The binder covered a mostly helical surface of acetolactate synthase, where charged and polar side chains lie among leucine, valine and tryptophan residues. All structures and outcomes here were predicted by a model, and real binding may differ.

Target sequence: MPHLEAVHTSTRPDVWASNAAPCPVLFRIQAEADADVVCRVLNLFALQQLMPQRVESIRNGDTVRIEILSHEQSWHRAQVIGEKLRNLVSVFDLQVQPAHAAKTAEFADIAIRHC

Starting minibinder, 82 residues: GLSPSEQFIAILEEYVRSPDKSAEAFERVFAAAVRAGLANNPGDQTDDEAERRMLDDISRMQFALAEGRPDEAIALGREFVQ

Here is the predicted structure of the unmutated complex.
Amino acid sequence: MPHLEAVHTSTRPDVWASNAAPCPVLFRIQAEADADVVCRVLNLFALQQLMPQRVESIRNGDTVRIEILSHEQSWHRAQVIGEKLRNLVSVFDLQVQPAHAAKTAEFADIAIRHC
Amino acid sequence: GLSPSEQFIAILEEYVRSPDKSAEAFERVFAAAVRAGLANNPGDQTDDEAERRMLDDISRMQFALAEGRPDEAIALGREFVQ
């Protein structure tokens, strides 16, 4: 039986429409430069059957900055992925924000929270 | 310190008491619920059905909050973390 139909019909439109629609999201991850950290990060996207539009990894000494742009998940799914990323042992900082806001990060801080 | 489940219940109860019903406050409840749900199932990263059930449970709790039924939302939240 499809649980989704019952939940969907009970949801207030303005709240769940925003959270159900695809939301382009930028993940900014800072981690220790362990040999497997990039693979562990990408595996979380693979487990969600998501192929990100862009993946960048830039190492600076003992740390790595990973940026992932992904268009094909809802805002709630992006937040779940973010919490899973925070649980990775080597990850010590994570930002999850709407991708349109990230074009000019300084101008986008308020808009990030309302995708 | 408080477990993720205890933190979630505290955050949910504070949201109910607070006049702050902003989208940011609402999303903090969601994030706390996800954190608690993941802590309760630490090995299930590949189990899509468990994740969908978690999100469905959270959705029912948050729908009750949005409909102005805070006692039901708290009861659902407590059931969620038991």

## Variant 1: F26I/E27K

Binder Phe26 and Glu27, in helix 2, had no assignable contacts because the starting design could not be placed reliably. Predicted binding by F26I/E27K trailed that of the start. Its placement was also uncertain, so contacts offered no explanation.

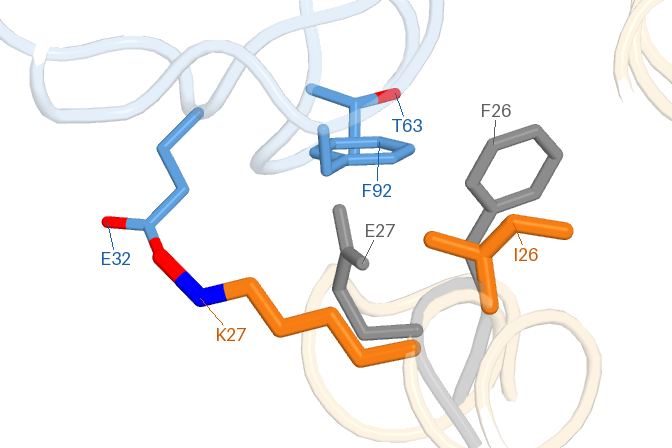
F26I/E27K near target Glu32, Thr63 and Phe92 (blue), with old side chains (gray) overlaid on the pose of the new ones (orange). Each close-up shows one of several predicted models, with close polar atoms joined by dashes; the description keeps to bonds found in a majority of the models.

## Variant 2: F26Q/E51D

Again from the unplaced start, binder Phe26 became glutamine and Glu51, in helix 4, became aspartate. The predicted effect on binding was positive, and both swaps were kept. Asp51 formed a salt bridge with target Lys84, while Gln26 grazed target Trp16. The charge pair may have anchored the binder, although neither swap was tested alone.

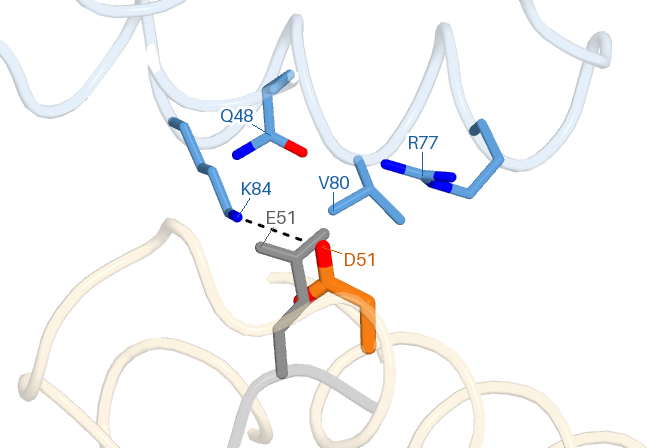
E51D with target Gln48, Arg77, Val80 and Lys84.

## Variant 3: Q62M

Binder Gln62, in helix 4, lay against target Trp16. Q62M improved modelled binding and was carried forward. Met62 kept that contact, while the binder shifted and its Gln45 and Thr46 released target Lys84 and Leu47. Nonpolar methionine probably suited the indole ring better than an amide did.

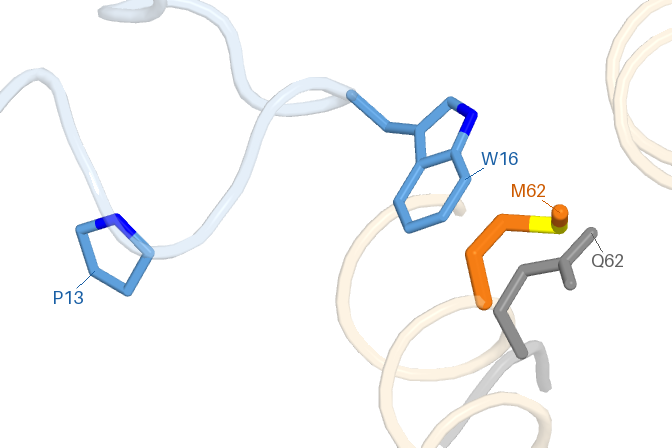
Q62M with target Pro13 and Trp16.

## Variant 4: R52Q/D56M

In helix 4, binder Arg52 touched target Ser18 and sat near the target's like-charged Arg77, while binder Asp56 hydrogen-bonded to Ser18. Predicted binding by R52Q/D56M fell below that of the best design so far. Gln52 only brushed Arg77, and Met56 found no lasting partner. Losing the Ser18 bonds may have outweighed any relief from repulsion.

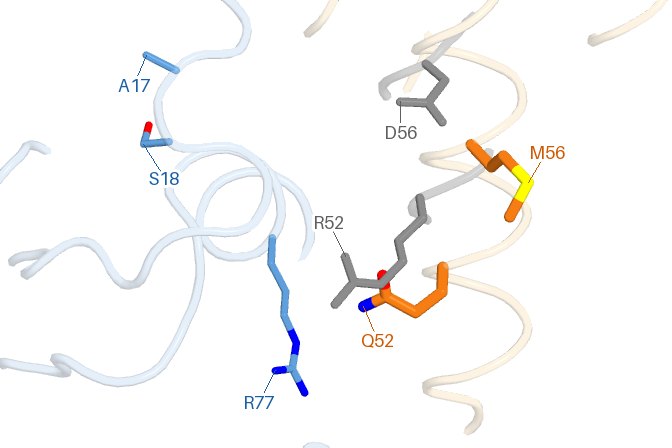
R52Q/D56M with target Ala17, Ser18 and Arg77.

## Variant 5: L55P/D56K

Binder Leu55 rested on target Ser18, Arg77 and Val80, beside the bonds from binder Asp56 to Ser18. The computed effect of L55P/D56K was strongly negative, and no reliable pose remained. Proline probably disrupted helix 4, and lysine cannot accept hydrogen bonds as aspartate does.

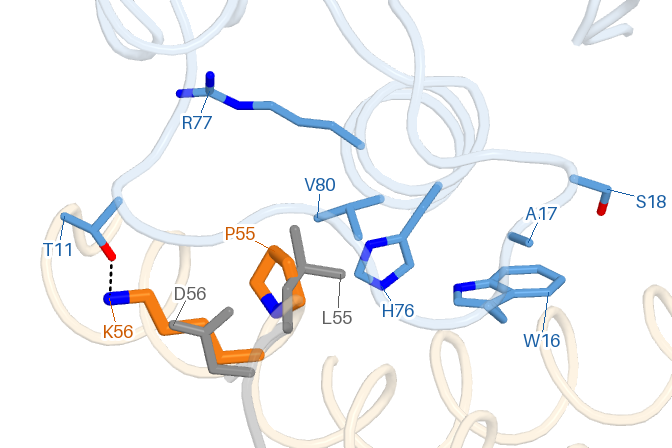
L55P/D56K with target Trp16, Ser18, Arg77 and Val80.

## Variant 6: F30T/D51I

Binder Phe30, in helix 2, packed against target Trp16, His76 and Gln79, and binder Asp51 bonded to target Gln48 and Lys84. F30T/D51I greatly worsened predicted binding and left the placement uncertain. Losing either the aromatic ring or the salt bridge could have been responsible.

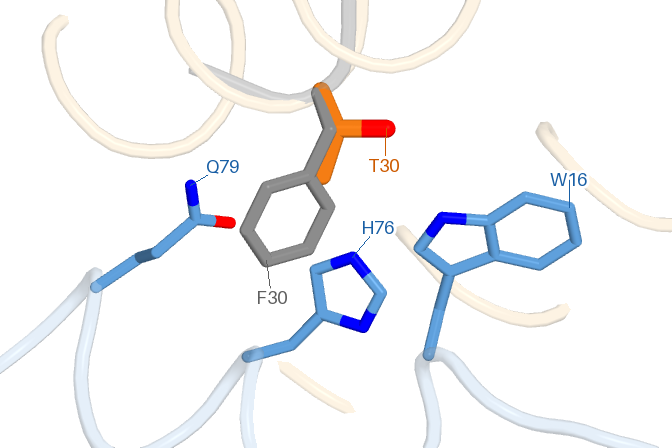
F30T overlaid on the earlier pose, with target Trp16, His76 and Gln79.

## Variant 7: L38Y

Binder Leu38, in helix 2, lay against target Glu83 and Lys84. Modelled binding by L38Y lagged far behind that of the best design so far. The variant could not be placed with confidence, perhaps because tyrosine was too bulky for the space.

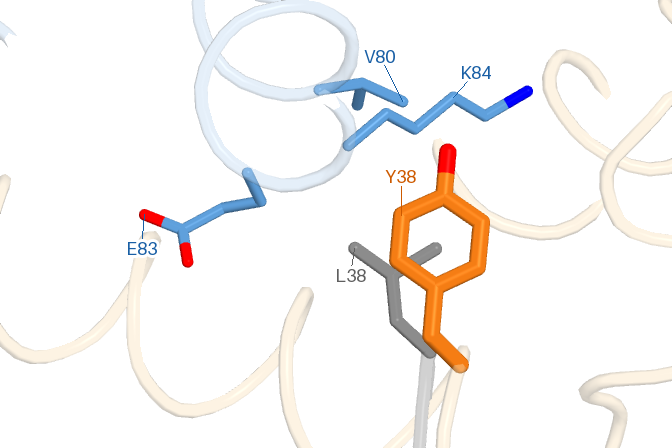
L38Y with target Val80, Glu83 and Lys84.

## Variant 8: D47E/D51E

Binder Asp47, in a loop, had no stable contact, whereas Asp51 engaged target Gln48 and Lys84. The predicted effect of lengthening both was negative. Glu47 remained free, and Glu51 paired with target Arg77 and Lys84 and touched Val80, but lost the Gln48 hydrogen bond. The shorter acid may have fitted position 51 better, though the swaps were not separated.

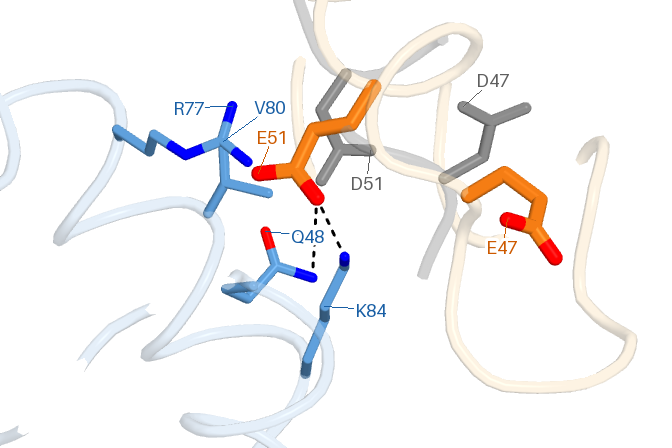
D47E/D51E with target Gln48, Arg77, Val80 and Lys84.

## Variant 9: F30Q/D51M

These swaps replaced the binder's ring against target Trp16, His76 and Gln79 and its acid facing target Gln48 and Lys84. They sharply weakened computed binding, and no dependable pose emerged. Glutamine presumably could not reproduce the aromatic packing, nor methionine the charge pair.

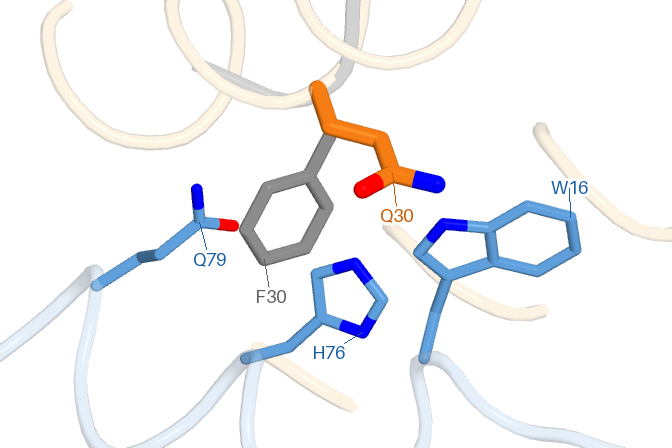
F30Q overlaid on the earlier pose, with target Trp16, His76 and Gln79.

## Variant 10: E27D/R52E

Binder Glu27 touched and hydrogen-bonded to target His76, while binder Arg52 lay by target Ser18 and Arg77. Predicted binding by E27D/R52E trailed that of the best design so far. Glu52 gained a hydrogen bond to Ser18 and a salt bridge to Arg77, but Asp27 only skimmed target Trp75 and Gln79. The shorter reach at position 27 may have cost more than the charge reversal returned.

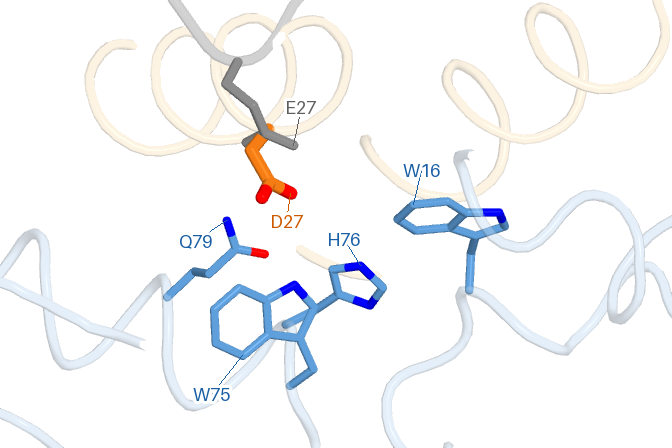
E27D with target Trp16, Trp75, His76 and Gln79.

## Variant 11: D48Q/S59L

In helix 4, binder Asp48 formed a salt bridge with target Arg77, and binder Ser59 sat against target Trp16. The modelled effect of D48Q/S59L was strongly negative, with no trustworthy placement. Leucine may have crowded Trp16, but this pair alone could not distinguish that from the loss of charge.

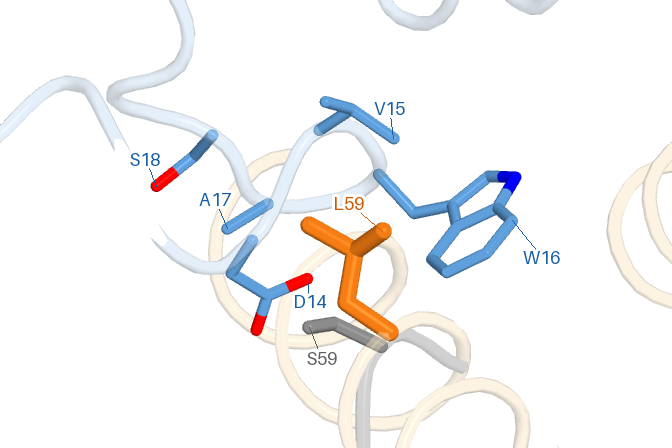
S59L overlaid on the earlier pose, with target Asp14 through Ser18.

## Variant 12: F30H

Binder Phe30, which contacted target Trp16, His76 and Gln79, was changed alone to histidine. This greatly worsened predicted binding and left the pose unresolved. A smaller, more polar ring apparently could not replace the phenyl group.

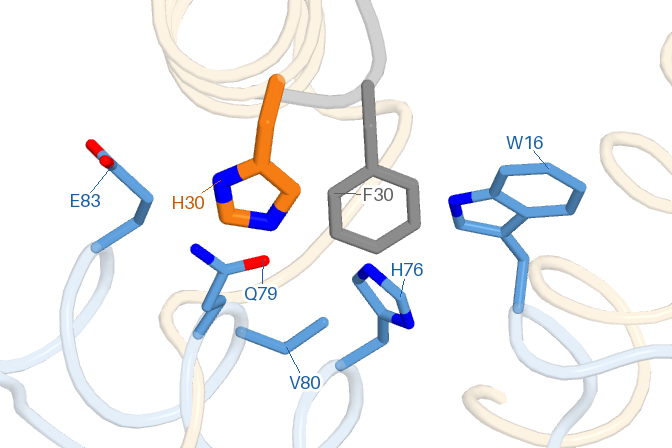
F30H overlaid on the earlier pose, with target Trp16, His76, Gln79, Val80 and Glu83.

## Variant 13: F30T

Threonine replaced the same binder ring against target Trp16, His76 and Gln79. Computed binding by F30T fell far short of that of the best design so far. The binder shifted, and Thr30 retained only Trp16. Binder Gln45 and Thr46 regained target Lys84 and Leu47, which evidently did not make up for phenylalanine's broad nonpolar face.

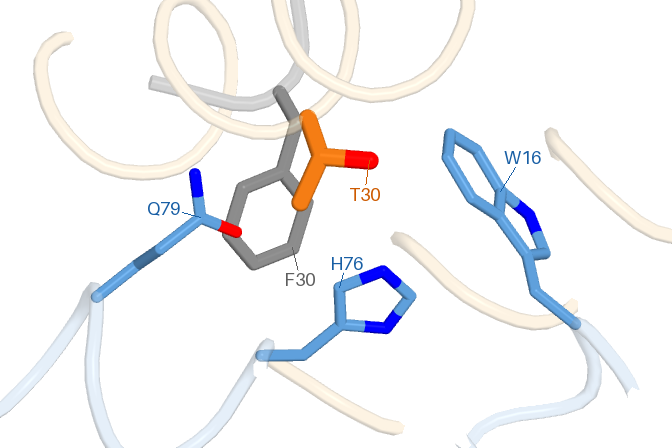
F30T with target Trp16, His76 and Gln79.

## Variant 14: A31L/F63N

Binder Ala31, in helix 2, had no persistent contact, and Phe63, in helix 4, grazed target Pro13 and Trp16. The predicted effect of A31L/F63N was positive, and both swaps were kept. Leu31 packed against target Gln79 and Glu83, while Asn63 stayed peripheral. The added packing was a plausible but unisolated cause, and the gain came despite binder Arg35 approaching target Arg86.

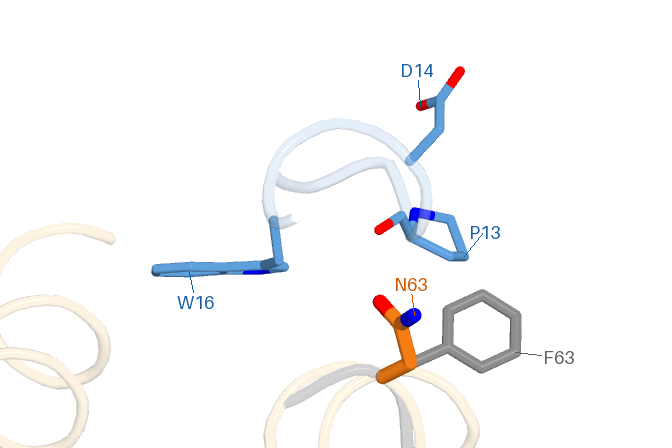
F63N with target Pro13, Asp14 and Trp16, the old binder overlaid on the new pose.

## Variant 15: L38A

Binder Leu38, resting on target Glu83 and Lys84, was trimmed to alanine. This sharply weakened modelled binding. Ala38 scarcely reached target Glu83 and Asn87, and binder Leu31 lost target Gln79. Together with L38Y, this suggested a space sized for leucine.

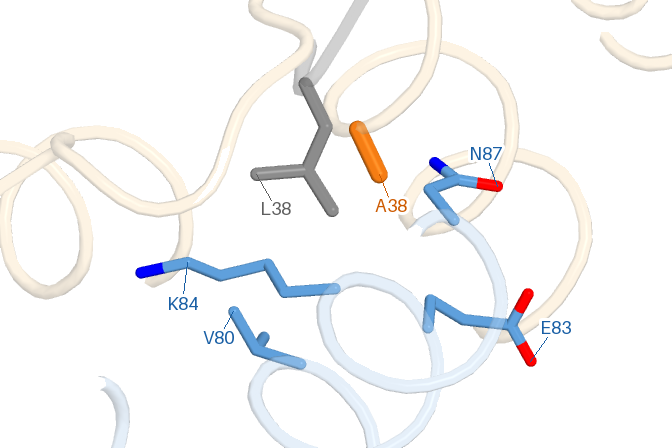
L38A with target Val80, Glu83, Lys84 and Asn87.

## Variant 16: D44A/D48Q

Binder Asp44, in helix 3, had no regular partner, and Asp48 paired with target Arg77. Predicted binding by D44A/D48Q surpassed that of the best design so far, and both swaps were kept. In a shifted pose, the Ala44 backbone hydrogen-bonded to target Lys84, and Gln48 lay against target Leu47. Binder Gln45 gained bonds to target Lys84 and Asn87, which may have helped offset bonds lost to target Gln48. The tolerance of D48Q here pointed to S59L as the liability in variant 11, although the backgrounds differed.

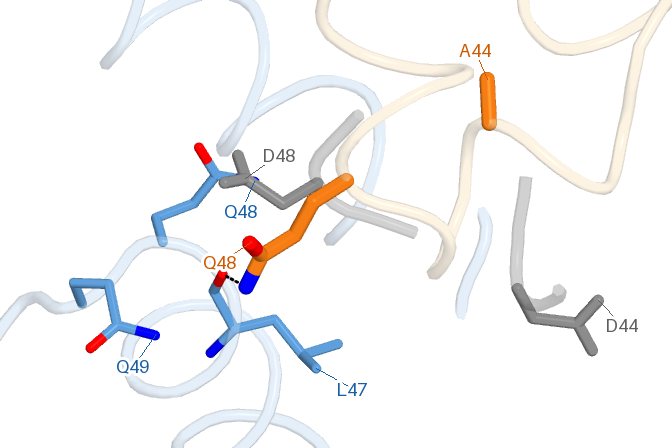
D44A/D48Q with target Leu47, Gln48 and Gln49, the old binder overlaid on the new pose.

## Variant 17: T46L/M62V

Binder Thr46, in helix 3, contacted target Leu47, and binder Met62 contacted target Trp16. The computed effect of T46L/M62V was strongly negative. Both positions kept their partners, but binder Phe30 lost Trp16 as binder Tyr15 gained it, and hydrogen bonds from binder Glu27 to target Trp75 and from the binder's Gln45 backbone to target Lys84 disappeared. Either new shape may have disturbed the wider fit.

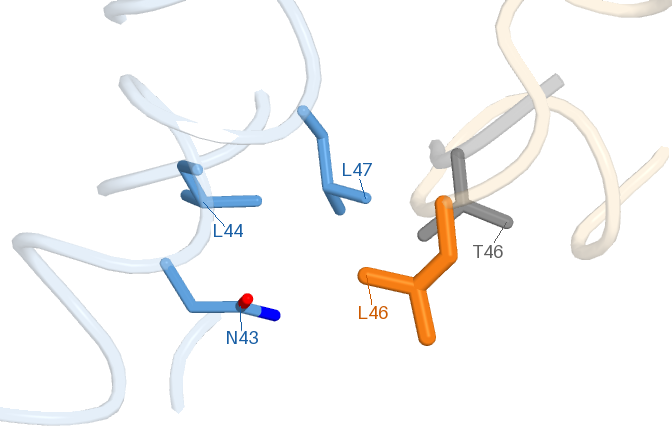
T46L with target Asn43, Leu44 and Leu47.

## Overall best design

Variant 16 ranked highest, carrying F26Q/A31L/D44A/D48Q/E51D/Q62M/F63N. Its predicted binding far exceeded that of the start, and its interface was modelled with confidence.

Final sequence: GLSPSEQFIAILEEYVRSPDKSAEAQERVFLAAVRAGLANNPGAQTDQEADRRMLDDISRMMNALAEGRPDEAIALGREFVQ

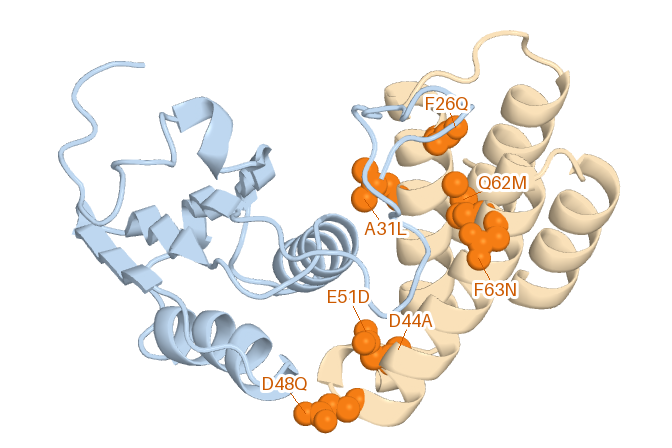
The final complex, with the target pale blue, the binder pale orange and side chains that differ from the start as orange spheres.

## What the predictions favored

On binder helix 2, the predictions favored phenylalanine at position 30, against target Trp16, His76, Gln79 and Val80, and leucine at 38, against target Glu83 and Lys84. Binder Leu31 and Val34 extended this nonpolar strip, flanked by binder Glu27 bonding to target Trp75 and binder Arg35 pairing with target Glu83.

On helix 4, they favored flexible Met62 and small Ser59 against target Trp16, and a short acid, Asp51, bridging target Arg77 and Lys84. Binder Ala44 and Gln45 held Lys84 through backbone hydrogen bonds, while binder Thr46 and Gln48 covered target Leu47. Only the preferences at positions 30, 38 and 62 rested on single swaps.

The predictions argued most clearly against smaller or polar residues at binder position 30 and against much larger or smaller ones at 38. Paired swaps also cautioned against proline within helix 4, nonpolar residues at 51, bulk at 59, shortening Glu27, replacing Asp56 and combining Leu46 with Val62. An added salt bridge did not guarantee better predicted binding when existing hydrogen bonds were lost.